Interviewer: How does an antibody grip a surface where greasy patches lie beside acidic side chains and exposed backbone? That is the problem at this site on a Helicobacter formyltransferase family protein.

The target sequence is: MYALPFKPKEEQVVLFAHRPRQNEAVSAEEIAQQWKIPYKICASDTEIPNECDIYLIAGCGIVSQECLKGKKILNAHPGIIPNSRGLDSFKWAILEDRPLGVTLHYIDEKIDCGEIVSVSPTPIYPSDTLHTLARRHYENEIAMLGNFALHLSKPQNPFAGILQTKSTKRMKPIEEKEMMNHFETYKQKWQSNV

The starting antibody Fv is: VH: QVHLVQSGAEVKKPGASVKVSCKASGYNLSLYIVHWVRQAPGQRLEWMGWILDFMRMTRYSQKFQDRVTITRDTSASTAYMELSSLRSEDTAVYYCALNPDITTPTSELIWGQGTMVTVSS VL: DIVMTQSPDSLAVSLGERATINCKSSQNVFYRYKKKYYLAWYQQKPGQPPKLLFYWASTRASGVPDRFSGSGSGTDFTLTISSLQAEDVAVYYCHQNYIRPWTFGGGTKVEIK

Predicted starting complex, target first:
């Protein structure tokens, strides 16, 4: 396990937090000790050595081109690539009436443009709230990463050659309000039958 | 260009089932929403349901959900609609329609030619 | 369910004259963020599948002649044929795909007078 220095982000005004806070979570170092995984702090992503066959992204920022060189790096993106790329993909999928799911893909120089390994839909139920759906979607993201070896052995990329949509930016509070107001209509479109 | 070819006309008795096929040329049907819509003689079109196979999503109109099953066969690039417990009111032309863009709910649809199903005693 | 109500049920129009078809939705079909009505118009000729004319109320589908226009606001929508041609004899349907189940209007039969 390679860790980068913690960089607290400037807190933005967010009307709906769709990802759980990790304040109560055990540290990455403590998890590594519990699971007997080697743990090393690197000053930057360029210090991560080329010693593993596969690398997994678990909560780091944009990976430098230098870090990408000579490594196979997997990420679980909380959107269906090519349809939902970029930041806040959960919220944008709702606002744009897009299907909801997680994409396991290799990292490329462009955001969410690397080779797609697998896509896992996030189920939507009539009883869902924004919070229950956001939690299930996050759990789907975690499950995709945790099962990466299975997905590599049985890759399911239905989107080879499909047109990609534009990458999205962080959703502004005005857009979040519109997304929240649209949730019931979105849910009605995509939900399972009762 | 995508072409949807449906199975031929069928005559059924009340209480039977019918399974209509919709074969696409040049497309992997699992990637796209396939709708099923019916039209009784002289009546309006009526949406029955859709399938988006790679998402494991099948969605039905409440009216039909207890009697309709929409499936696909990826090896044959074919979608199916099966309607059970047929009544005379189910006499209609049954259409499949393909949404070539799963992200746009108002996208242009590609329609099959229709399959006449006649239910008579 | 959203009920789509068309008027008139049938319309006889002389060649080159204007045909006007109305559709009313029983509920809102406007998505404020996208500024789009989830309303489409279809043309259907005997023995043929429906052909899309307009989506988002006023956006012309590919290959639709300029004599057709779609408009509307609120819950009231209009399809207009500015100069009726012989090939325009058909039944016309409005359709909403905003709320499931997606529903169609009762149809308007357009004939040459």
């Amino acid at each position: 396990m390679y860790a980068l220095p913690f960089k607290p982000k400037e807190e933005q005004v967010v009307l709906f937090a769709h990802r759980p806070r990790q304040n109560e979570a055990v540290s990455a170092e403590e998890i590594a000790q519990q699971w007997k995984i080697p743990y090393k702090i690197c000053a930057s992503d360029t210090e991560i050595p080329n010693e593993c066959d596969i690398y997994l992204i678990a909560g780091c920022g944009i990976v430098s081109q230098e870090c990408l060189k000579g490594k196979k790096i997997l990420n679980a993106h909380p959107g269906i690539i090519p349809n939902s790329r970029g930041l806040d993909s959960f919220k944008w999928a709702i606002l744009e009436d897009r299907p909801l799911g997680v994409t396991l893909h290799y990292i490329d120089e462009k955001i969410d443009c690397g080779e797609i390994v697998s896509v896992s839909p996030t189920p939507i139920y009539p009883s869902d709230t924004l919070h229950t759906l956001a939690r299930r979607h996050y759990e789907n993201e975690i499950a995709m990463l945790g099962n990466f070896a299975l997905h590599l052995s049985k890759p399911q990329n239905p989107f080879a050659g499909i047109l990609q949509t534009k990458s999205t930016k962080r959703m502004k509070p005005i857009e979040e309000k519109e997304m929240m107001n649209h949730f019931e209509t979105y849910k009605q479109k995509w939900q399972s039958n009762v | 260009q995508v072409h949807l070819v449906q199975s031929g006309a069928e005559v059924k008795k009340p209480g039977a089932s019918v399974k209509v096929s919709c074969k696409a040329s040049g497309y992997n049907l699992s990637l796209y929403i396939v709708h099923w819509v019916r039209q009784a003689p002289g009546q309006r079109l009526e949406w029955m349901g859709w399938i988006l196979d790679f998402m494991r999503m099948t969605r039905y109109s409440q009216k039909f959900q207890d009697r309709v099953t929409i499936t696909r066969d990826t090896s044959a690039s074919t979608a199916y609609m099966e309607l059970s417990s047929l009544r005379s009111e189910d006499t209609a032309v049954y259409y499949c329609a393909l949404n070539p863009d799963i992200t746009t709910p108002t996208s242009e649809l590609i329609w099959g030619q229709g399959t006449m199903v006649t239910v008579s005693s | 369910d959203i009920v789509m109500t068309q008027s008139p049920d049938s319309l006889a129009v002389s060649l080159g004259e204007r045909a006007t078809i109305n559709c009313k939705s029983s509920q809102n079909v406007f998505y404020r963020y996208k500024k789009k009505y989830y309303l489409a118009w279809y043309q259907q000729k005997p023995g043929q599948p429906p052909k899309l004319l307009f989506y988002w109320a006023s956006t012309r589908a590919s290959g639709v002649p300029d004599r057709f226009s779609g408009s509307g606001s609120g819950t009231d929508f209009t399809l207009t044929i500015s100069s009726l041609q012989a090939e325009d004899v058909a039944v016309y349907y409005c359709h909403q795909n905003y709320i499931r189940p997606w529903t169609f209007g009762g149809g308007t039969k357009v004939e040459i007078k």

Designer: It needs to cover the nonpolar surface while giving buried polar groups partners. All structures and outcomes here are computed, not measured. H: and L: mark the antibody's heavy and light chains, unprefixed residues are the target's, and numbering is sequential along each chain.

Interviewer: Take H:Tyr32→Lys + L:Tyr33→Trp + L:Tyr98→Leu. H:Tyr32 has no stable contact, L:Tyr33 lies against Leu95 and Glu178 and hydrogen-bonds to Glu96, and L:Tyr98 rests on Thr185.

Designer: This mutant ranks far lower than the start, which remains the running best. The tryptophan keeps the old contacts and adds Trp92 and Glu175, while the lysine only grazes Ile162 and the leucine Thr185. Looser packing at Thr185 may contribute, but the contacts don't explain so large a drop.

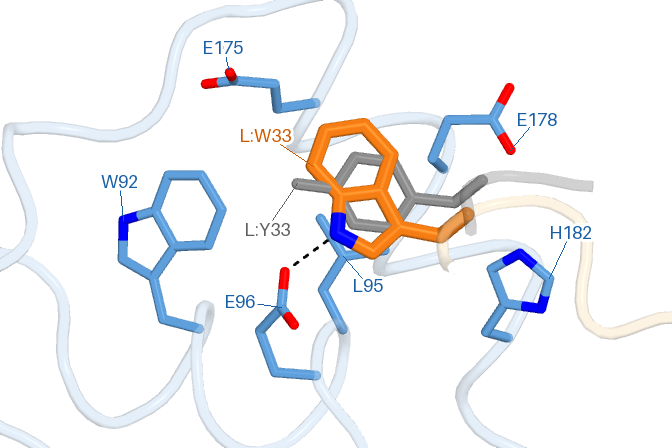
L:Tyr33→Trp near Trp92, Leu95, Glu96 and Glu178, with the old side chain gray, the new orange and target residues blue. Here and below, any dashes link polar atoms that lie close in one sampled model; the text follows the consensus of the predictions, so the two can differ.

Interviewer: What about L:Arg32→Gly + L:Arg100→Leu? The first arginine forms a salt bridge with Glu178, and the second hydrogen-bonds to the backbone of Lys189 and Gln191.

Designer: Predicted affinity is about unchanged, so the start stays. Glycine loses the bridge, while leucine leans on Lys189 and bonds to Gln188 through its backbone. Neither arginine seems indispensable.

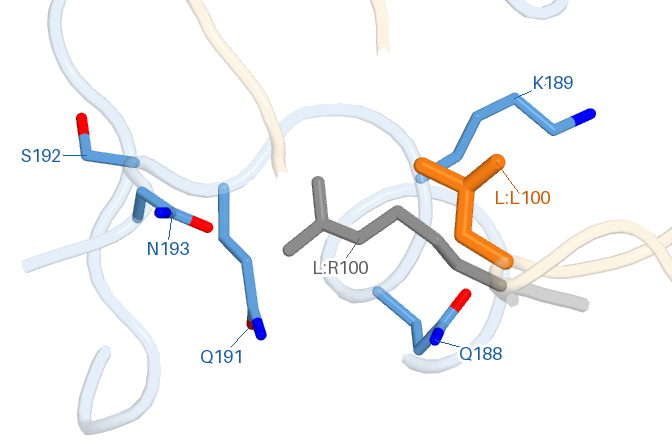
L:Arg100→Leu near Gln188, Lys189 and Gln191.

Interviewer: And H:Met55→Phe + H:Thr103→Gln + L:Tyr31→Ile? The methionine touches Ile80 and Pro121, the threonine Asn83 and Arg98, and the tyrosine His182 and Leu95, whose backbone it hydrogen-bonds.

Designer: It ranks level with the start and is set aside. Phenylalanine covers Val119 and Pro121, glutamine bonds to Asn83, and isoleucine retains only His182. Gains and losses may cancel.

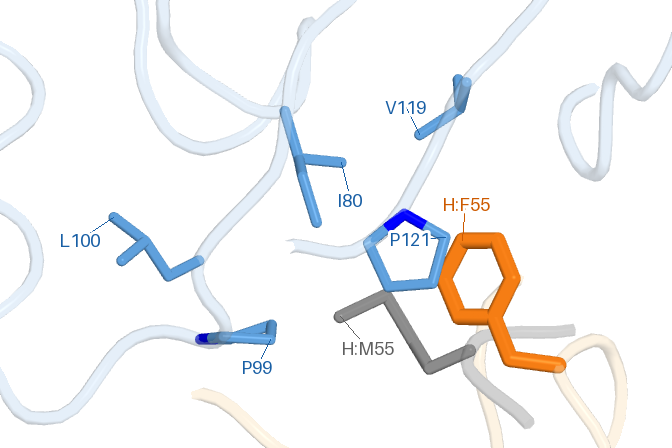
H:Met55→Phe near Ile80, Val119 and Pro121.

Interviewer: L:Arg32→Glu + L:Tyr33→Asp replaces the CDR-L1 pair that contacts Glu178, Glu96 and Leu95. What follows?

Designer: It is expected to reduce affinity sharply. Neither new residue can be placed reliably, so their contacts are unknown. Carboxylates would plausibly repel those target glutamates, and the aromatic ring is gone too.

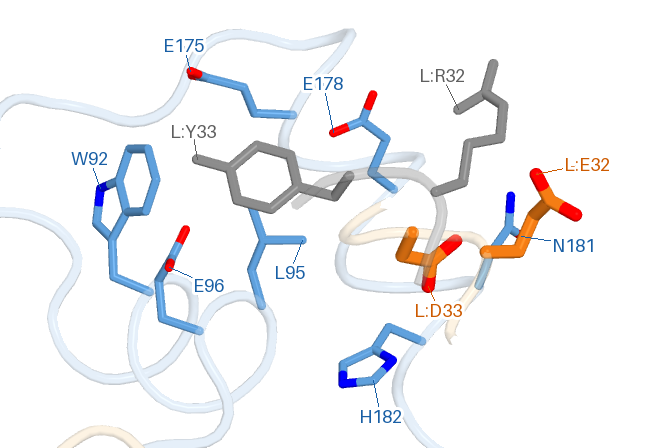
L:Arg32→Glu + L:Tyr33→Asp near Leu95, Glu96 and Glu178.

Interviewer: Consider H:Pro105→Ile + L:Tyr33→Phe + L:Ile99→Pro. Originally H:Pro105 skims Asp97, L:Ile99 skims Gln188, and the tyrosine bonds to Glu96.

Designer: That ranks lower than the start. H:Ile105 meets Asp97, and L:Pro99 meets Thr185 and Lys189. Phenylalanine sits against Trp92 and Leu95 but lacks a hydroxyl for Glu96. That loss could matter, as could moving prolines in both CDR3 loops.

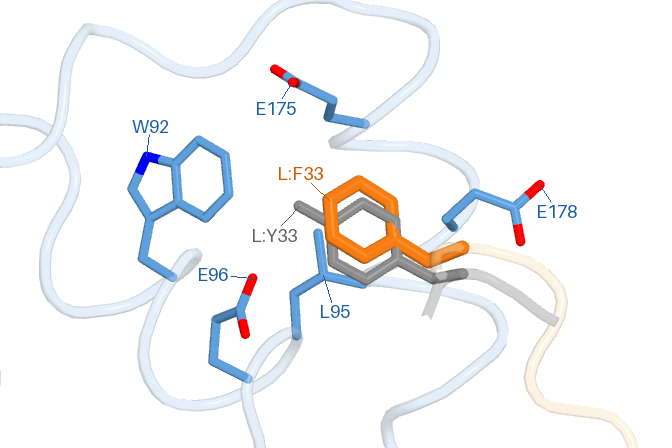
L:Tyr33→Phe near Trp92, Leu95 and Glu96.

Interviewer: How does H:Leu31→Pro + H:Met55→Leu fare? The CDR-H1 leucine touches Pro158 and Ile162, and the CDR-H2 methionine Ile80 and Pro121.

Designer: It is expected to enhance affinity and becomes the running best. Proline rests on Phe159 and Ile162, while H:Leu55 adds Pro99 to the methionine's partners. Less flexible side chains may fit this nonpolar patch at a smaller entropic cost, though neither edit can claim the credit alone.

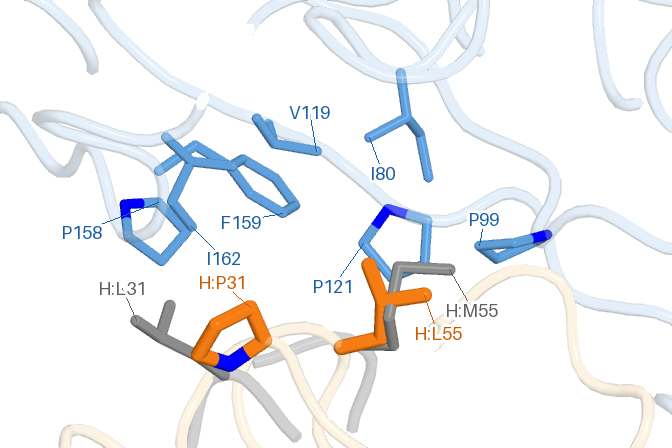
H:Leu31→Pro + H:Met55→Leu near Ile80, Pro99, Pro121, Phe159 and Ile162.

Interviewer: On that background comes H:Arg59→Lys + L:Arg32→Asp + L:Tyr98→Lys. H:Arg59 bonds to the backbone of Trp190 and Gln191, L:Arg32 pairs with Glu178, and L:Tyr98 touches Thr185.

Designer: The mutant ranks lower. The lysines preserve those backbone bonds and the Thr185 contact, but aspartate puts negative charge beside Glu178. Repulsion is the likeliest cause.

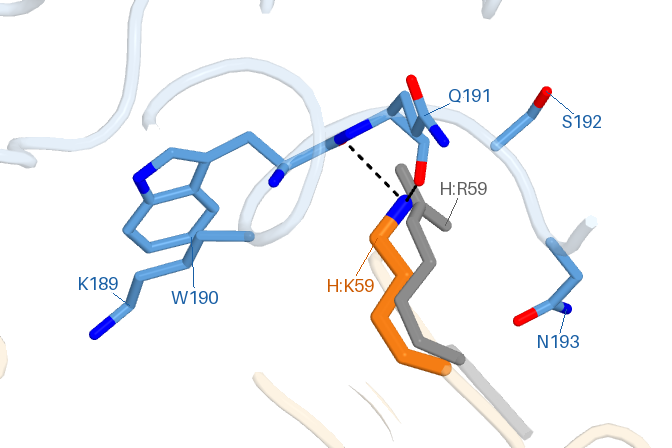
H:Arg59→Lys near Trp190, Gln191 and Ser192.

Interviewer: In CDR-H3, what about H:Ile102→Leu + H:Thr103→Val? The isoleucine brushes Asn83, Pro99 and Trp190, and the threonine lies against Arg98.

Designer: The ranking hardly moves, and the running best stands. Leucine reaches Phe159 and Ile162, its backbone bonding to Asn83, and valine keeps Arg98. Losing the bond from L:Tyr33 to Glu96 may offset the gains.

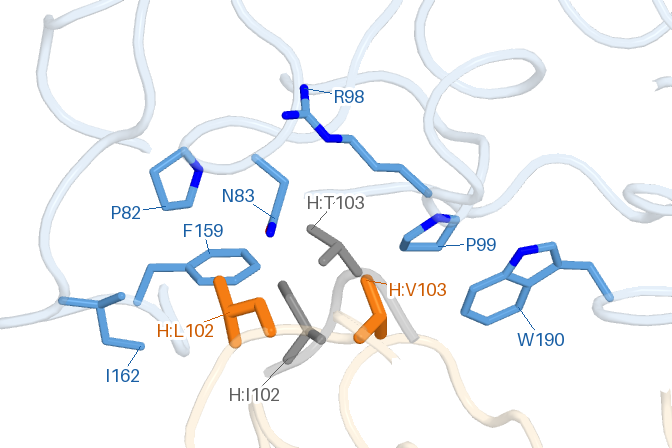
H:Ile102→Leu + H:Thr103→Val near Asn83, Arg98, Phe159 and Ile162.

Interviewer: Then H:Phe54→Leu + H:Ile102→Leu + L:Tyr38→Gly? The phenylalanine covers Ile80, Pro158 and Phe159, the isoleucine has those same glancing contacts, and the tyrosine just reaches Asp97.

Designer: Together they are expected to reduce affinity. H:Leu54 loses Ile80, H:Leu102 touches Pro99, and glycine has no lasting contact. Neighboring CDR-L1 tyrosines lose their bonds to Leu95 and Glu96, so L:Tyr38 may support that loop.

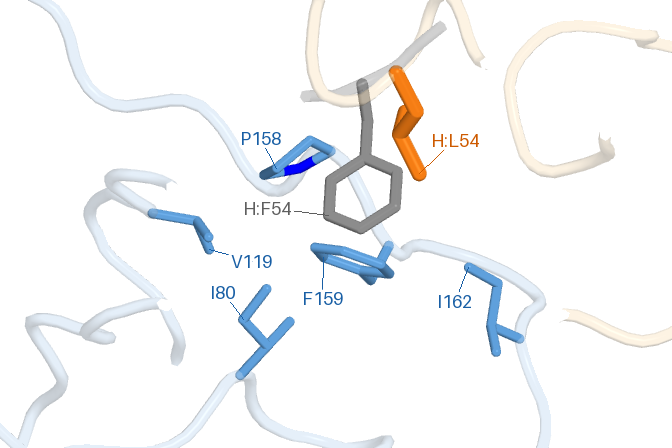
H:Phe54→Leu near Ile80, Pro158 and Phe159.

Interviewer: Take H:Leu55→Phe + L:Arg32→Glu + L:Arg100→Ser. The leucine contacts Ile80, Pro99 and Pro121, L:Arg32 pairs with Glu178, and L:Arg100 bonds to Gln188, Lys189 and Gln191.

Designer: It ranks far lower. Phenylalanine adds Phe159, but glutamate finds no stable partner and serine keeps only its backbone bond to Gln188. H:Trp50 also leaves Trp190. An acid facing Glu178 is again suspect, perhaps compounded by the weaker hold around Trp190.

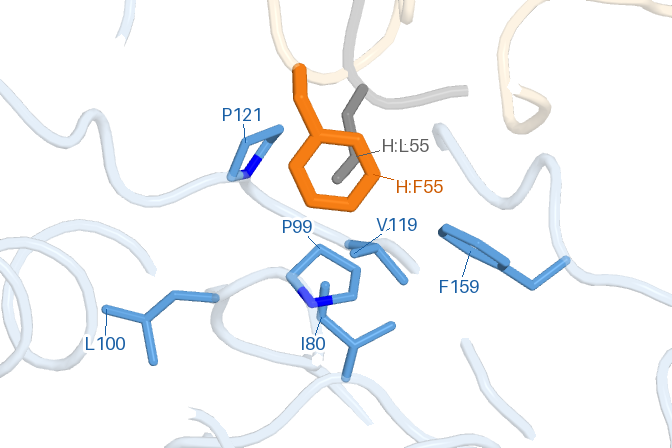
H:Leu55→Phe near Ile80, Pro99, Pro121 and Phe159.

Interviewer: What of H:Ile102→Glu + L:Tyr31→Gln? The isoleucine skims Asn83, Pro99 and Trp190, while the tyrosine touches His182 and bonds to Leu95's backbone.

Designer: This pair ranks lower. Glutamine preserves the tyrosine's contacts and glutamate merely grazes Trp190, while Glu96 loses its bond to L:Tyr33 and its salt bridge with L:Lys34. An unpaired charge near nonpolar surface may be costly.

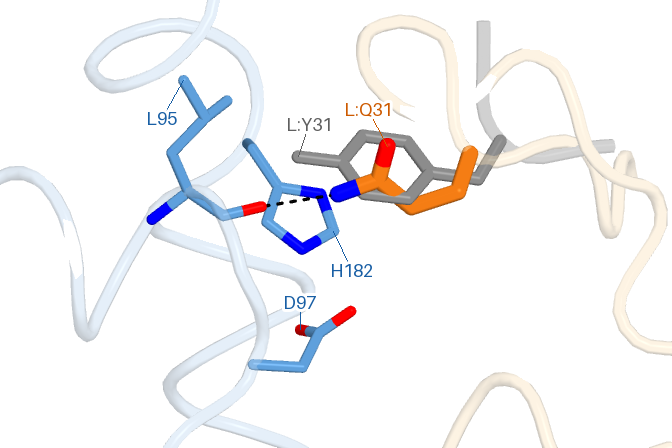
L:Tyr31→Gln near Leu95, Asp97 and His182.

Interviewer: And H:Phe54→Leu + L:Tyr31→His? One old ring covers Ile80, Pro158 and Phe159, and the other engages Leu95 and His182.

Designer: Expected affinity stays about the same, so neither is kept. Leucine again gives up Ile80. Histidine retains the Leu95 backbone bond and adds a hydrogen bond to His182, possibly compensating.

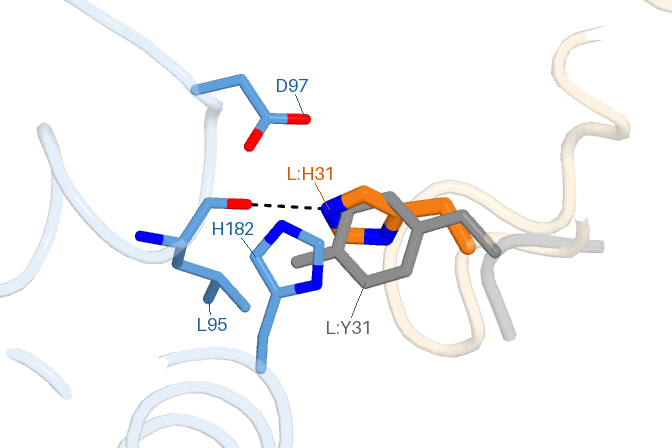
L:Tyr31→His near Leu95, Asp97 and His182.

Interviewer: H:Phe54→Tyr + H:Thr58→Ile + L:Tyr31→His changes those same rings, plus a threonine that brushes Asn193. How does it compare?

Designer: It ranks higher, and all three edits enter the running best. H:Tyr54 keeps the old ring's partners, adds Val119 and hydrogen-bonds to Asn83. Histidine again bonds to Leu95 and His182, and isoleucine only brushes Asn193. The backbone of H:Ile102 also bonds to Asn83, although the L:Tyr33 bond and L:Lys34 salt bridge to Glu96 disappear. A hydroxyl-tipped ring plausibly suits a greasy patch with a polar rim, but its effect isn't isolated.

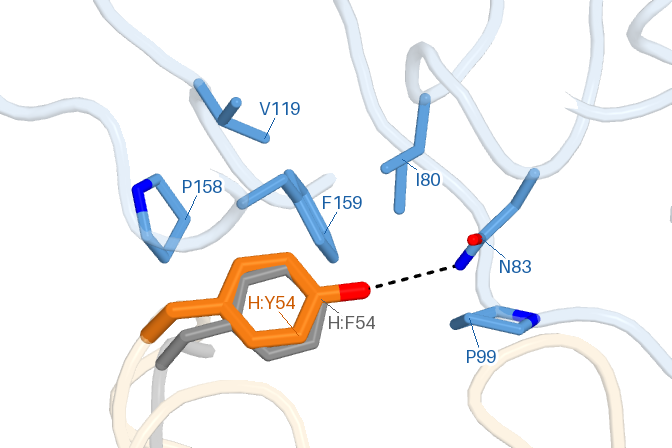
H:Phe54→Tyr near Ile80, Asn83, Val119, Pro158 and Phe159.

Interviewer: From there, H:Ser30→Thr + L:Asn97→Asp? The serine grazes Pro158, and the asparagine's backbone bonds to Lys189.

Designer: The pair is expected to reduce affinity. Threonine settles against Pro158, and aspartate keeps the backbone bond without forming a salt bridge. H:Tyr54 and H:Ile102 lose their bonds to Asn83, which may explain the decline.

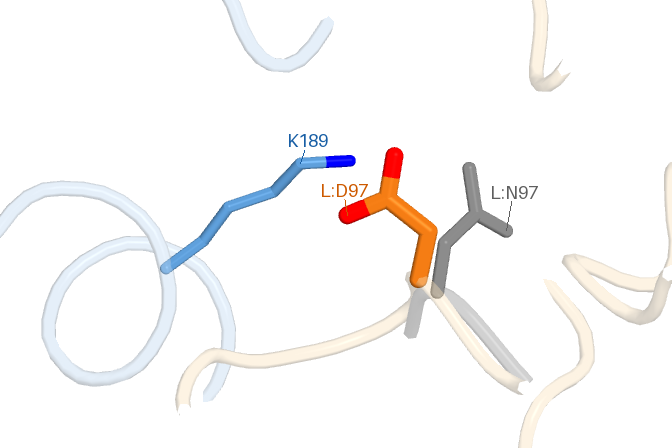
L:Asn97→Asp near Lys189.

Interviewer: What about H:Asn28→Asp + L:Asn97→Asp? H:Asn28 lightly touches Pro158, and L:Asn97 has that bond to Lys189.

Designer: It too ranks lower than the running best. H:Asp28 makes no stable contact, L:Asp97 keeps the backbone bond, and H:Tyr54 loses Ile80 and its Asn83 bond. The shared L:Asp97 is suspect, perhaps because its charge is costly to bury, but it never appears alone.

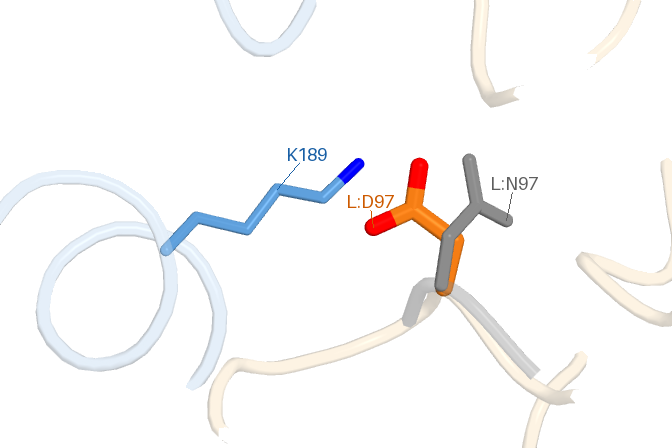
L:Asn97→Asp beside Lys189.

Interviewer: Consider H:Thr104→Leu + L:Arg32→Ser. The threonine bonds to Asp97's backbone, and the arginine pairs with Glu178.

Designer: It ranks about level and isn't carried forward. Leucine has no lasting contact, while serine hydrogen-bonds to Glu178. A neutral donor apparently suffices there, and the threonine's bond seems dispensable.

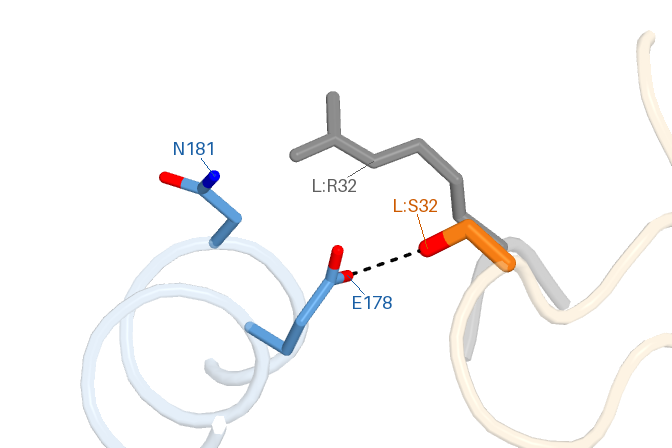
L:Arg32→Ser near Glu178 and Asn181.

Interviewer: And H:Ser30→Thr + H:Pro105→Leu + L:Arg100→Ser? The serine skims Pro158, the proline rests on Trp190, and the arginine bonds to the backbone of Lys189 and Gln191.

Designer: This mutant ranks lower. Threonine meets Pro158 and leucine covers Lys189 and Trp190, but L:Ser100 only grazes Gln188, and the H:Tyr54 bond to Asn83 goes. Serine may be too short to supply either arginine's bonds or the packing leucine offers at that position.

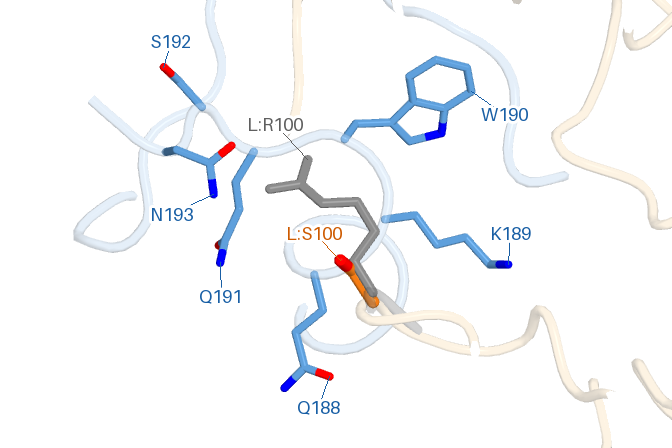
L:Arg100→Ser near Gln188, Lys189 and Gln191.

Interviewer: Which design is best overall?

Designer: The one carrying H:Leu31→Pro + H:Phe54→Tyr + H:Met55→Leu + H:Thr58→Ile + L:Tyr31→His. It ranks far higher than the start, with a confidently predicted interface.

Its sequence is: VH: QVHLVQSGAEVKKPGASVKVSCKASGYNLSPYIVHWVRQAPGQRLEWMGWILDYLRMIRYSQKFQDRVTITRDTSASTAYMELSSLRSEDTAVYYCALNPDITTPTSELIWGQGTMVTVSS VL: DIVMTQSPDSLAVSLGERATINCKSSQNVFHRYKKKYYLAWYQQKPGQPPKLLFYWASTRASGVPDRFSGSGSGTDFTLTISSLQAEDVAVYYCHQNYIRPWTFGGGTKVEIK

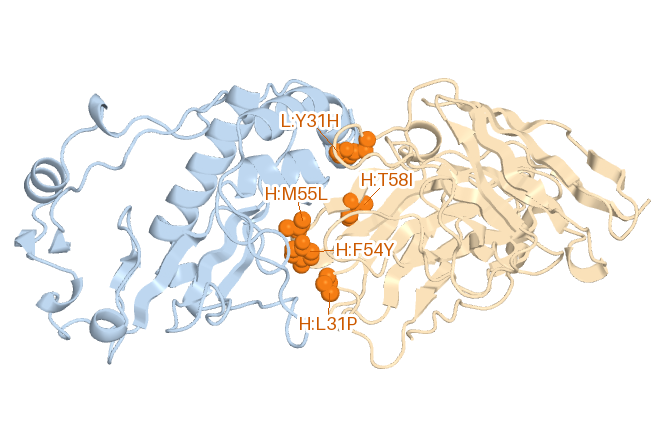
The whole final complex, with the target pale blue, the binder pale orange and side chains that differ from the start as orange spheres.

Interviewer: So what does this target want from a binder?

Designer: The predictions favor compact nonpolar residues, H:Pro31 and H:Leu55, against Ile80, Pro99, Pro121, Phe159 and Ile162, with H:Tyr54 adding an aromatic face and a bond to Asn83. They keep H:Trp50, H:Met57 and H:Pro105 around Trp190, and long donors, H:Arg59 and L:Arg100, along the nearby backbone. In CDR-L1 they favor a polar ring, L:His31, at Leu95 and His182, L:Tyr33 against Trp92 and Leu95, and a positive or small neutral residue at L:32, facing Glu178.

They argue most consistently against an acid at L:32. Mutants that replace L:Tyr33 or L:Tyr98, or introduce L:Asp97 or L:Ser100, also rank lower. Because edits always come in groups, each preference remains an inference.